Side-chain replacements in a minibinder of FliW

The target was the flagellar assembly protein FliW from Micrococcales.

Target sequence: MSAVLDMKRSDFNTSVTFVQPLVGFGGYSDFALEPLDESGVLFSLSAVHETGPHMFLLDPAPFFPQYVPVADASVADILGTDTPRVLVIVTPGSDASEHTANLLAPVLVNPETGAAMQAVLEDDSWPLRAPFN

Starting binder sequence: MNLIEKILIAIALFAYADESYSGGMGEALKRVAKELAKLVEQGFSIEEIKKERKKIARKYGNYPPPVEDLLDFLEQQLKEVQEEEKKKKQ

Predicted structure:
């Protein structure tokens, strides 16, 4: 029953701290970012506080290959990196064909420090509720 | 199914489990959803997943109604993906 070393290496939580509040959830800065799939593209983002928000994040690259997020130049200074991990919030639909992704306001994570922020992109043509296709 | 379709089904399973039950049954259902999502990602069909039923029941005691409901939900999601694939080919 006890976890073996290999299982612990595959069952990790990443701690992330939002250096700017996630829109709508200003009372929460500390989150766990946990992969949900073996391909490492779907994540659970859960506030550390027991009653805090929970949402799904997604690596957009395999799903939106034309997506080119360009953030304000200040983001690199705020996050401490010019190569952040880019994740997008998924809103589940009533079934698989109705899920949408927020391509306008990705969640950016410094993989070295766990610092995170949501950034509204300069190019506002990216959809807030992009369908998957 | 391609990767996109598999992940969309996984999101549906996890969202279903998040909203269906609380407490110990809710946690068990979330673990079943994780296992089902892994089988879908590995390319198992609904028929193959139903054959794994005994393993799932053993892990979570009997084969309780919430697990059966989740399997029914999964079947519905797989059918919806197939219908969407037909629409795209037309």
């Amino acid at each position: 029953m006890s976890a073996v070393l290999d299982m612990k290496r595959s069952d990790f939580n990443t701690s992330v701290t939002f250096v700017q509040p996630l829109v709508g959830f200003g009372g929460y800065s500390d989150f766990a970012l946990e992969p949900l799939d073996e391909s490492g593209v779907l994540f659970s983002l859960s506030a550390v506080h027991e009653t805090g928000p929970h949402m799904f994040l997604l690596d957009p690259a395999p799903f939106f290959p034309q997506y080119v997020p360009v953030a304000d130049a200040s983001v690199a200074d705020i996050l401490g990196t010019d190569t952040p991990r880019v994740l997008v919030i998924v809103t589940p639909g009533s079934d698989a064909s109705e899920h949408t992704a927020n391509l306008l306001a990705p969640v950016l994570v410094n993989p070295e420090t766990g610092a995170a922020m949501q950034a509204v992109l300069e190019d506002d043509s990216w959809p807030l509720r992009a369908p998957f296709n | 199914m391609n990767l996109i379709e598999k992940i969309l089904i996984a999101i549906a399973l996890f969202a279903y489990a998040d909203e269906s039950y609380s407490g110990g049954m809710g946690e068990a259902l979330k673990r079943v959803a994780k296992e089902l999502a892994k089988l879908v990602e590995q390319g198992f069909s609904i028929e193959e997943i139903k054959k794994e039923r005994k393993k799932i029941a053993r892990k979570y005691g009997n084969y309780p109604p919430p697990v059966e409901d989740l399997l029914d939900f999964l079947e519905q999601q797989l059918k919806e993906v197939q219908e969407e694939e037909k629409k795209k080919k037309q």

Binding was never measured, and every structure and outcome described here is a computed prediction.

The first mutant was I9N/I11W, in binder helix 1. I9 had grazed target A96, while I11 lay against target L42, V90, P92 and H99. The pair yielded a much looser predicted binder than the parent sequence. No reliable complex emerged. Tryptophan may have been too large for the site, although the two replacements were not separated.

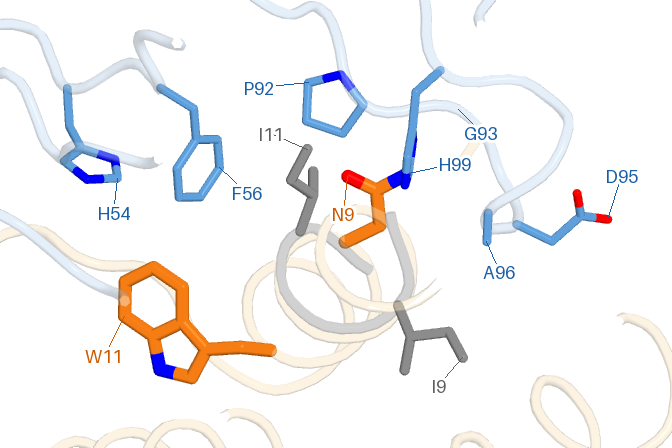
I11W and I9N laid onto the parent pose near target H54, F56, P92 and H99, with old side chains gray, new ones orange and target residues blue. Only one of the repeated predictions is pictured each time, with dashes for its possible hydrogen bonds; the text goes by what most predictions agree on, which may be fewer bonds.

I7Y/Q42Y/Q77N spanned three helices. Binder I7 had touched target D37, V41, L42 and F63, and Q42 had brushed target E38. Binder Q77 rested on target D95 and hydrogen-bonded to the A96 backbone. Here the replacements lowered predicted binding sharply. The binder's placement was uncertain, leaving crowding by Y7 and the shorter reach of N77 as possible causes.

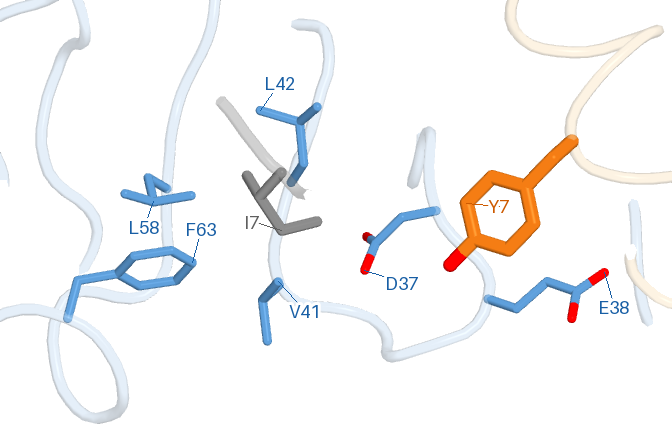
I7Y laid onto the parent pose near target D37, V41, L42 and F63.

A15L/K88H replaced an alanine that sat against target P92 and a lysine that scarcely reached target N133. When it was applied, predicted binding went far down. No dependable pose was found; perhaps the space beside P92 could not hold leucine.

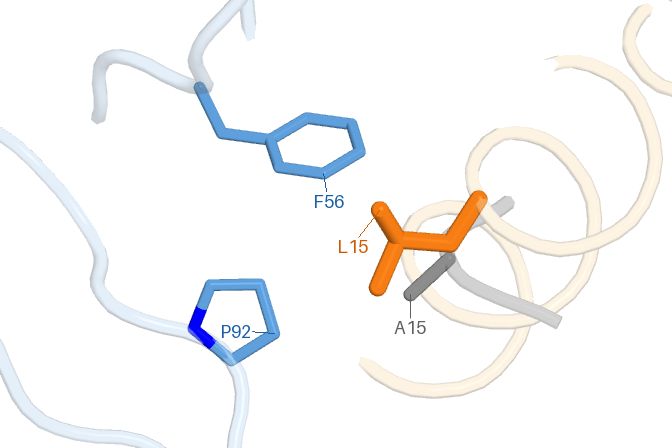
A15L with target F56 and P92.

Q77W/E84V altered helix 4, where Q77 met target D95 and A96, and E84 lightly touched target S97. It yielded a looser binder in the prediction, with no trustworthy new contacts. Losing the glutamine's hydrogen bond to the target backbone may have contributed.

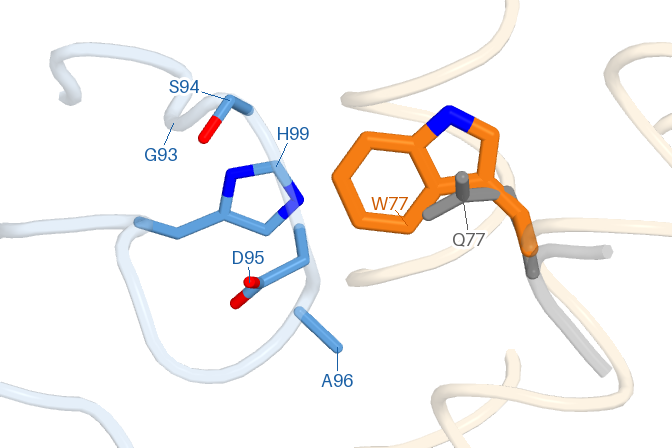
Q77W with target D95, A96 and H99.

I7V/F14Y/D18L shortened binder I7, beside target V41, L42 and F63. It also replaced F14, which lay on target L36, L42 and F56, and D18, which hydrogen-bonded to target H54. Here the replacements lowered modelled binding. The complex was too uncertain to show which was responsible.

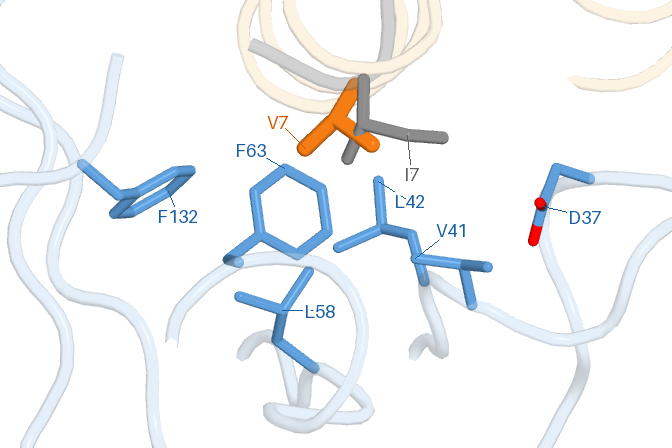
I7V with target D37, V41, L42 and F63.

I4D replaced a helix 1 isoleucine that leaned on target F63. With it, predicted binding fell steeply. No convincing pose remained, probably because a carboxylate is costly to strip of water and cannot supply hydrophobic contact with a phenyl ring.

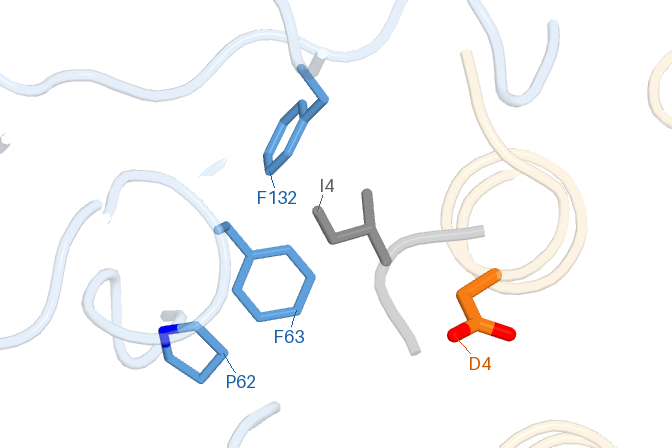
I4D laid onto the parent pose near target P62, F63 and F132.

L8Y/I11V/A12I changed the middle of helix 1. L8 had touched target H99 and F132, with a backbone hydrogen bond to H99. I11 had occupied the site around target L42 and V90, and A12 had skimmed target A96 and H99. The mutant was a far looser predicted binder and could not be placed reliably. Two larger side chains and one smaller may have spoiled a close fit.

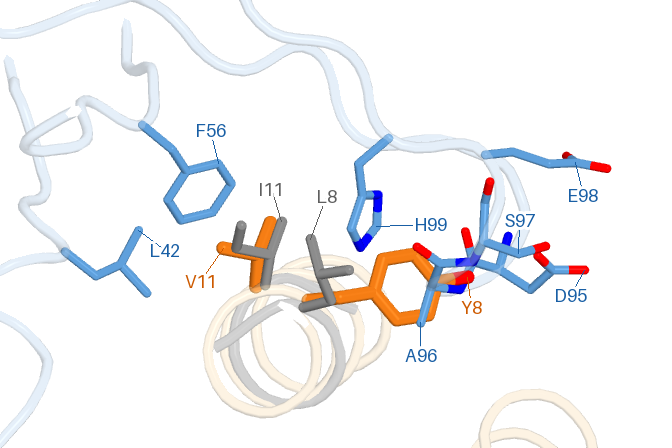
L8Y and I11V laid onto the parent pose near target L42, F56, A96 and H99.

L3A/A15M replaced a leucine in slight contact with target S39 and P62, and the alanine on target P92. Here computed binding dropped greatly, again without a dependable pose. Both mutants that enlarged binder A15 fared badly, suggesting limited room, though each carried a second replacement.

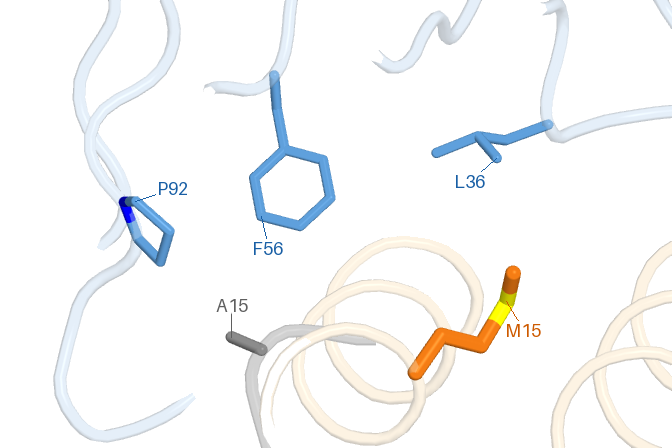
A15M laid onto the parent pose near target L36, F56 and P92.

E80T replaced a helix 4 glutamate lying close to target D95. When it was applied, predicted binding went far up, and the mutant became the parent sequence. T80 made only glancing contact with target D95 and S97, so the gain probably came from removing repulsion between two carboxylates.

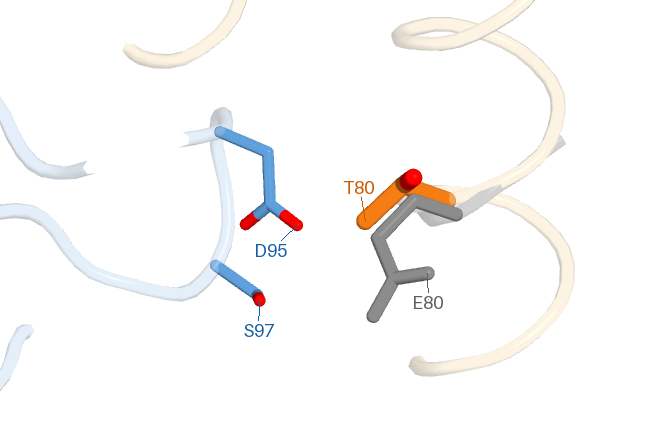
E80T with target D95 and S97.

A12N replaced the binder alanine at the edge of target A96 and H99. It yielded a much looser predicted binder than the new parent sequence. No reliable contacts could be read, but the amide may have been too bulky so near the target loop.

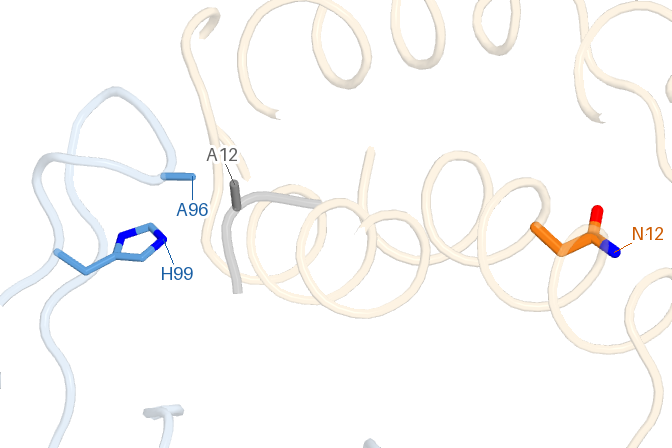
A12N laid onto the parent pose near target A96 and H99.

E41R reversed a charge in helix 2. E41 had lain near acidic target D37 and against E38, hydrogen-bonding to the backbone of E38 and S39 and to the S39 side chain. Here the replacement lowered predicted binding severely. Arginine formed a salt bridge with target E38, but the hydrogen bonds vanished, as did the contacts of binder I7 with target L42 and binder K38 with target E38. Those interactions apparently outweighed charge matching; an arginine side chain cannot accept hydrogen bonds as glutamate does.

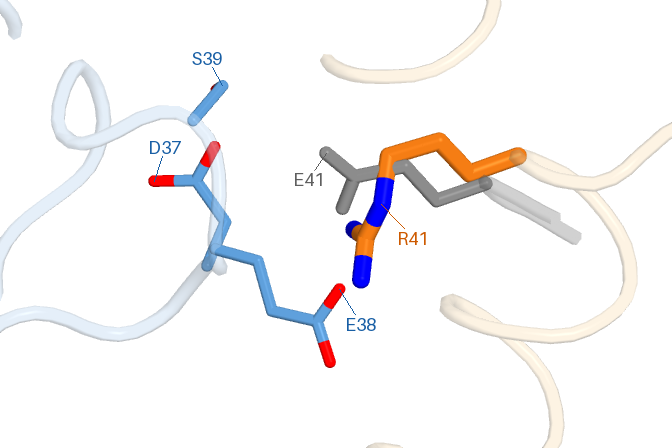
E41R with target D37, E38 and S39.

I7T/K38R replaced the isoleucine against target D37, V41, L42 and F63, and the lysine against target E38. With both applied, expected binding went up, and the pair was carried forward. T7 kept contact with target L42 and F63, R38 only brushed target E38, and binder L3 gained contact with target V41. A small polar residue may have suited this border between acidic and hydrophobic surface, but neither replacement was tested alone.

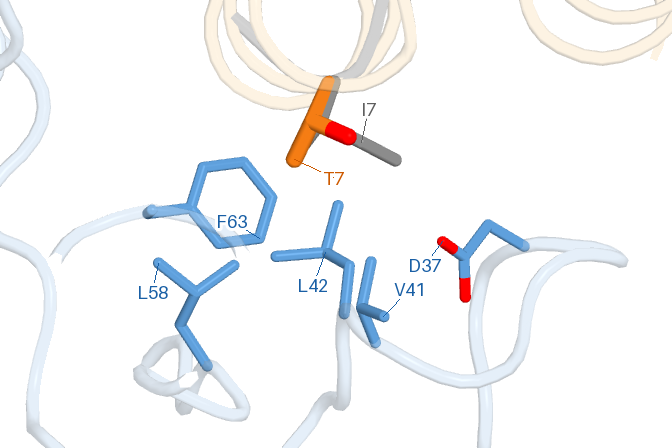
I7T with target D37, V41, L42 and F63.

Q42K replaced a helix 2 glutamine that hardly reached target E38. It yielded a predicted binder about equivalent to the parent sequence and was not kept. Lysine was just as peripheral, probably too exposed for its charge to matter, although binder E41 no longer lay close to the charge of target E38.

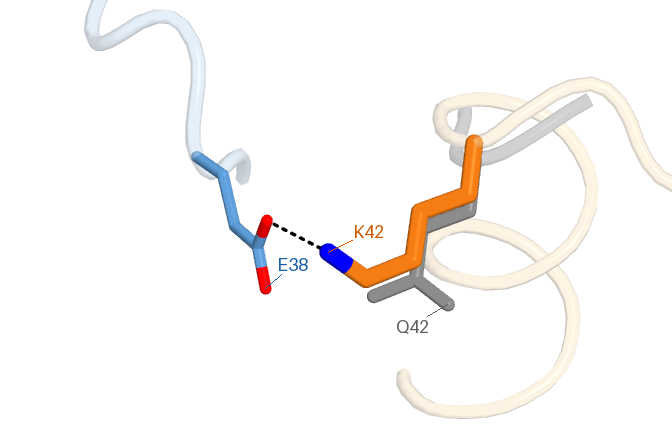
Q42K with target E38.

D18Y replaced the helix 1 aspartate that hydrogen-bonded to target H54. Here the replacement greatly lowered modelled binding. The binder adopted a different pose, in which Y18 had no steady target contact. The lost hydrogen bond may have mattered, but the contacts did not explain the move.

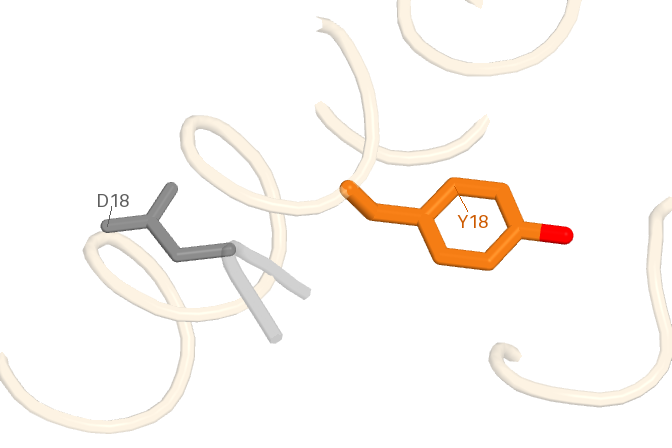
D18Y, with the parent binder laid onto the mutant's pose and no target residue near enough to be drawn.

F14Y added a hydroxyl to the ring lying on target L36, L42 and F56. When it was applied, predicted binding stayed about flat, and the parent sequence stood. Y14 still touched target L36 and F56 and hydrogen-bonded to the L36 backbone, but lost L42, while binder E41 gained contact with target D37. These changes may have cancelled out.

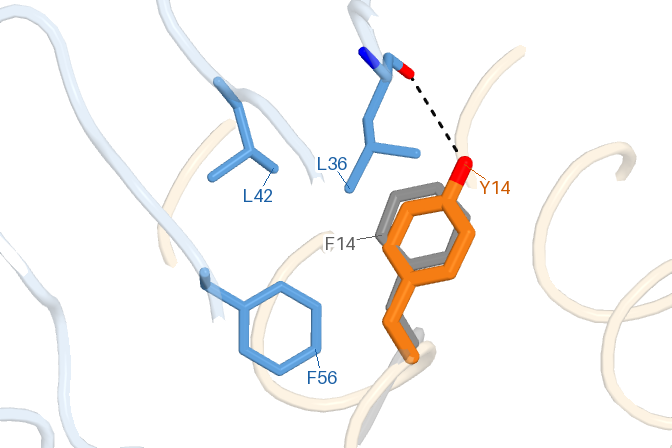
F14Y with target L36, L42 and F56.

L39M/Q42K/T80I involved binder L39, which had no steady target contact, Q42, which grazed target E38, and T80, which grazed target D95 and S97. It yielded a binder predicted to roughly match the parent sequence and was not retained. Only I80 made closer contact, against target D95. This fitted the idea that shedding the negative charge at position 80 mattered more than which neutral residue took its place.

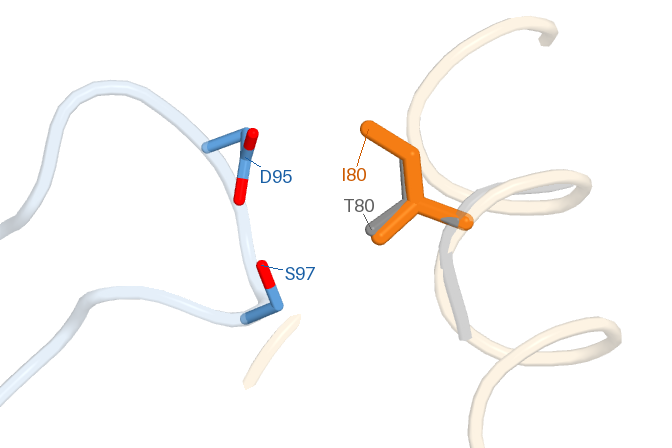
T80I with target D95 and S97.

A12S/D18Y/E84M replaced the alanine near target A96 and H99, the aspartate bonded to target H54, and a glutamate that now rested on target S97. Here the replacements raised predicted binding, and all three were kept. S12 hydrogen-bonded to target H99, Y18 lay against target H54 and F56 and hydrogen-bonded to S44, and M84 stayed on target S97. Binder L3 shifted from target V41 to F63, T80 settled on target S97, and T7 and F14 lost contact with target L42. Since D18Y alone had fared badly, its effect evidently depended on one or both companions. Serine, smaller than asparagine or isoleucine, may have fitted at position 12 and steadied a pose that accommodated the tyrosine.

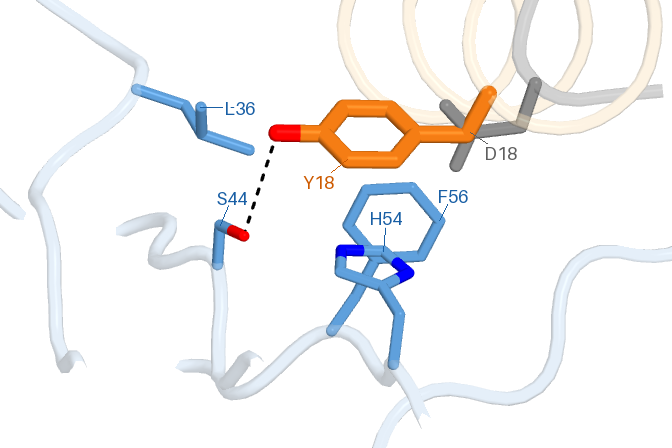
D18Y with target L36, S44, H54 and F56.

This mutant was the best overall. It differed from the start by I7T/A12S/D18Y/K38R/E80T/E84M and was predicted to bind far better, through a confidently modelled interface.

Final binder sequence: MNLIEKTLIAISLFAYAYESYSGGMGEALKRVAKELARLVEQGFSIEEIKKERKKIARKYGNYPPPVEDLLDFLEQQLKTVQEMEKKKKQ

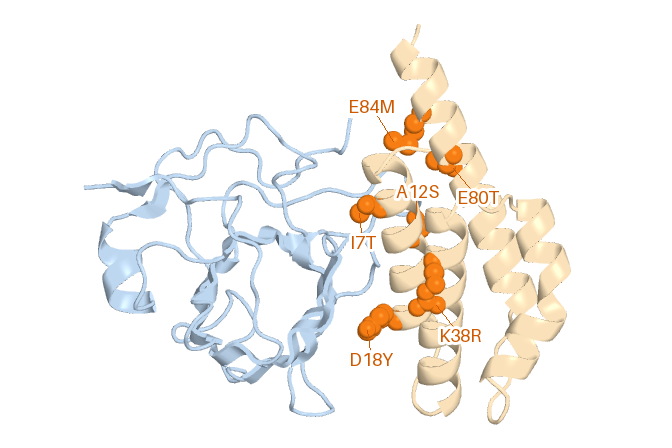
The final complex, with the target pale blue, the binder pale orange and side chains that differ from the start as orange spheres.

The predictions favored a binder whose helix 1 carried a hydrophobic face: L3 and I4 on target F63, L8 on target H99 and F132, I11 among target L42, V90 and P92, and phenylalanine or tyrosine at 14 on target L36 and F56. Small side chains appeared to suit the positions between, with threonine at 7, serine or alanine at 12 and alanine at 15, though much of that evidence came from combined replacements. Tyrosine at 18 was favored only alongside S12 and M84.

On the flanking helices, the predictions favored keeping binder E41 for its hydrogen bonds to target E38 and S39, probably keeping Q77 for the target A96 backbone, and placing a neutral residue at 80 beside target D95. Binder R38 formed a salt bridge with target E38 in the final model, while a positive charge at 42 added little. The changes to avoid were aspartate at 4, glutamate at 80, arginine at 41, and probably added bulk at 7, 11, 12 and 15.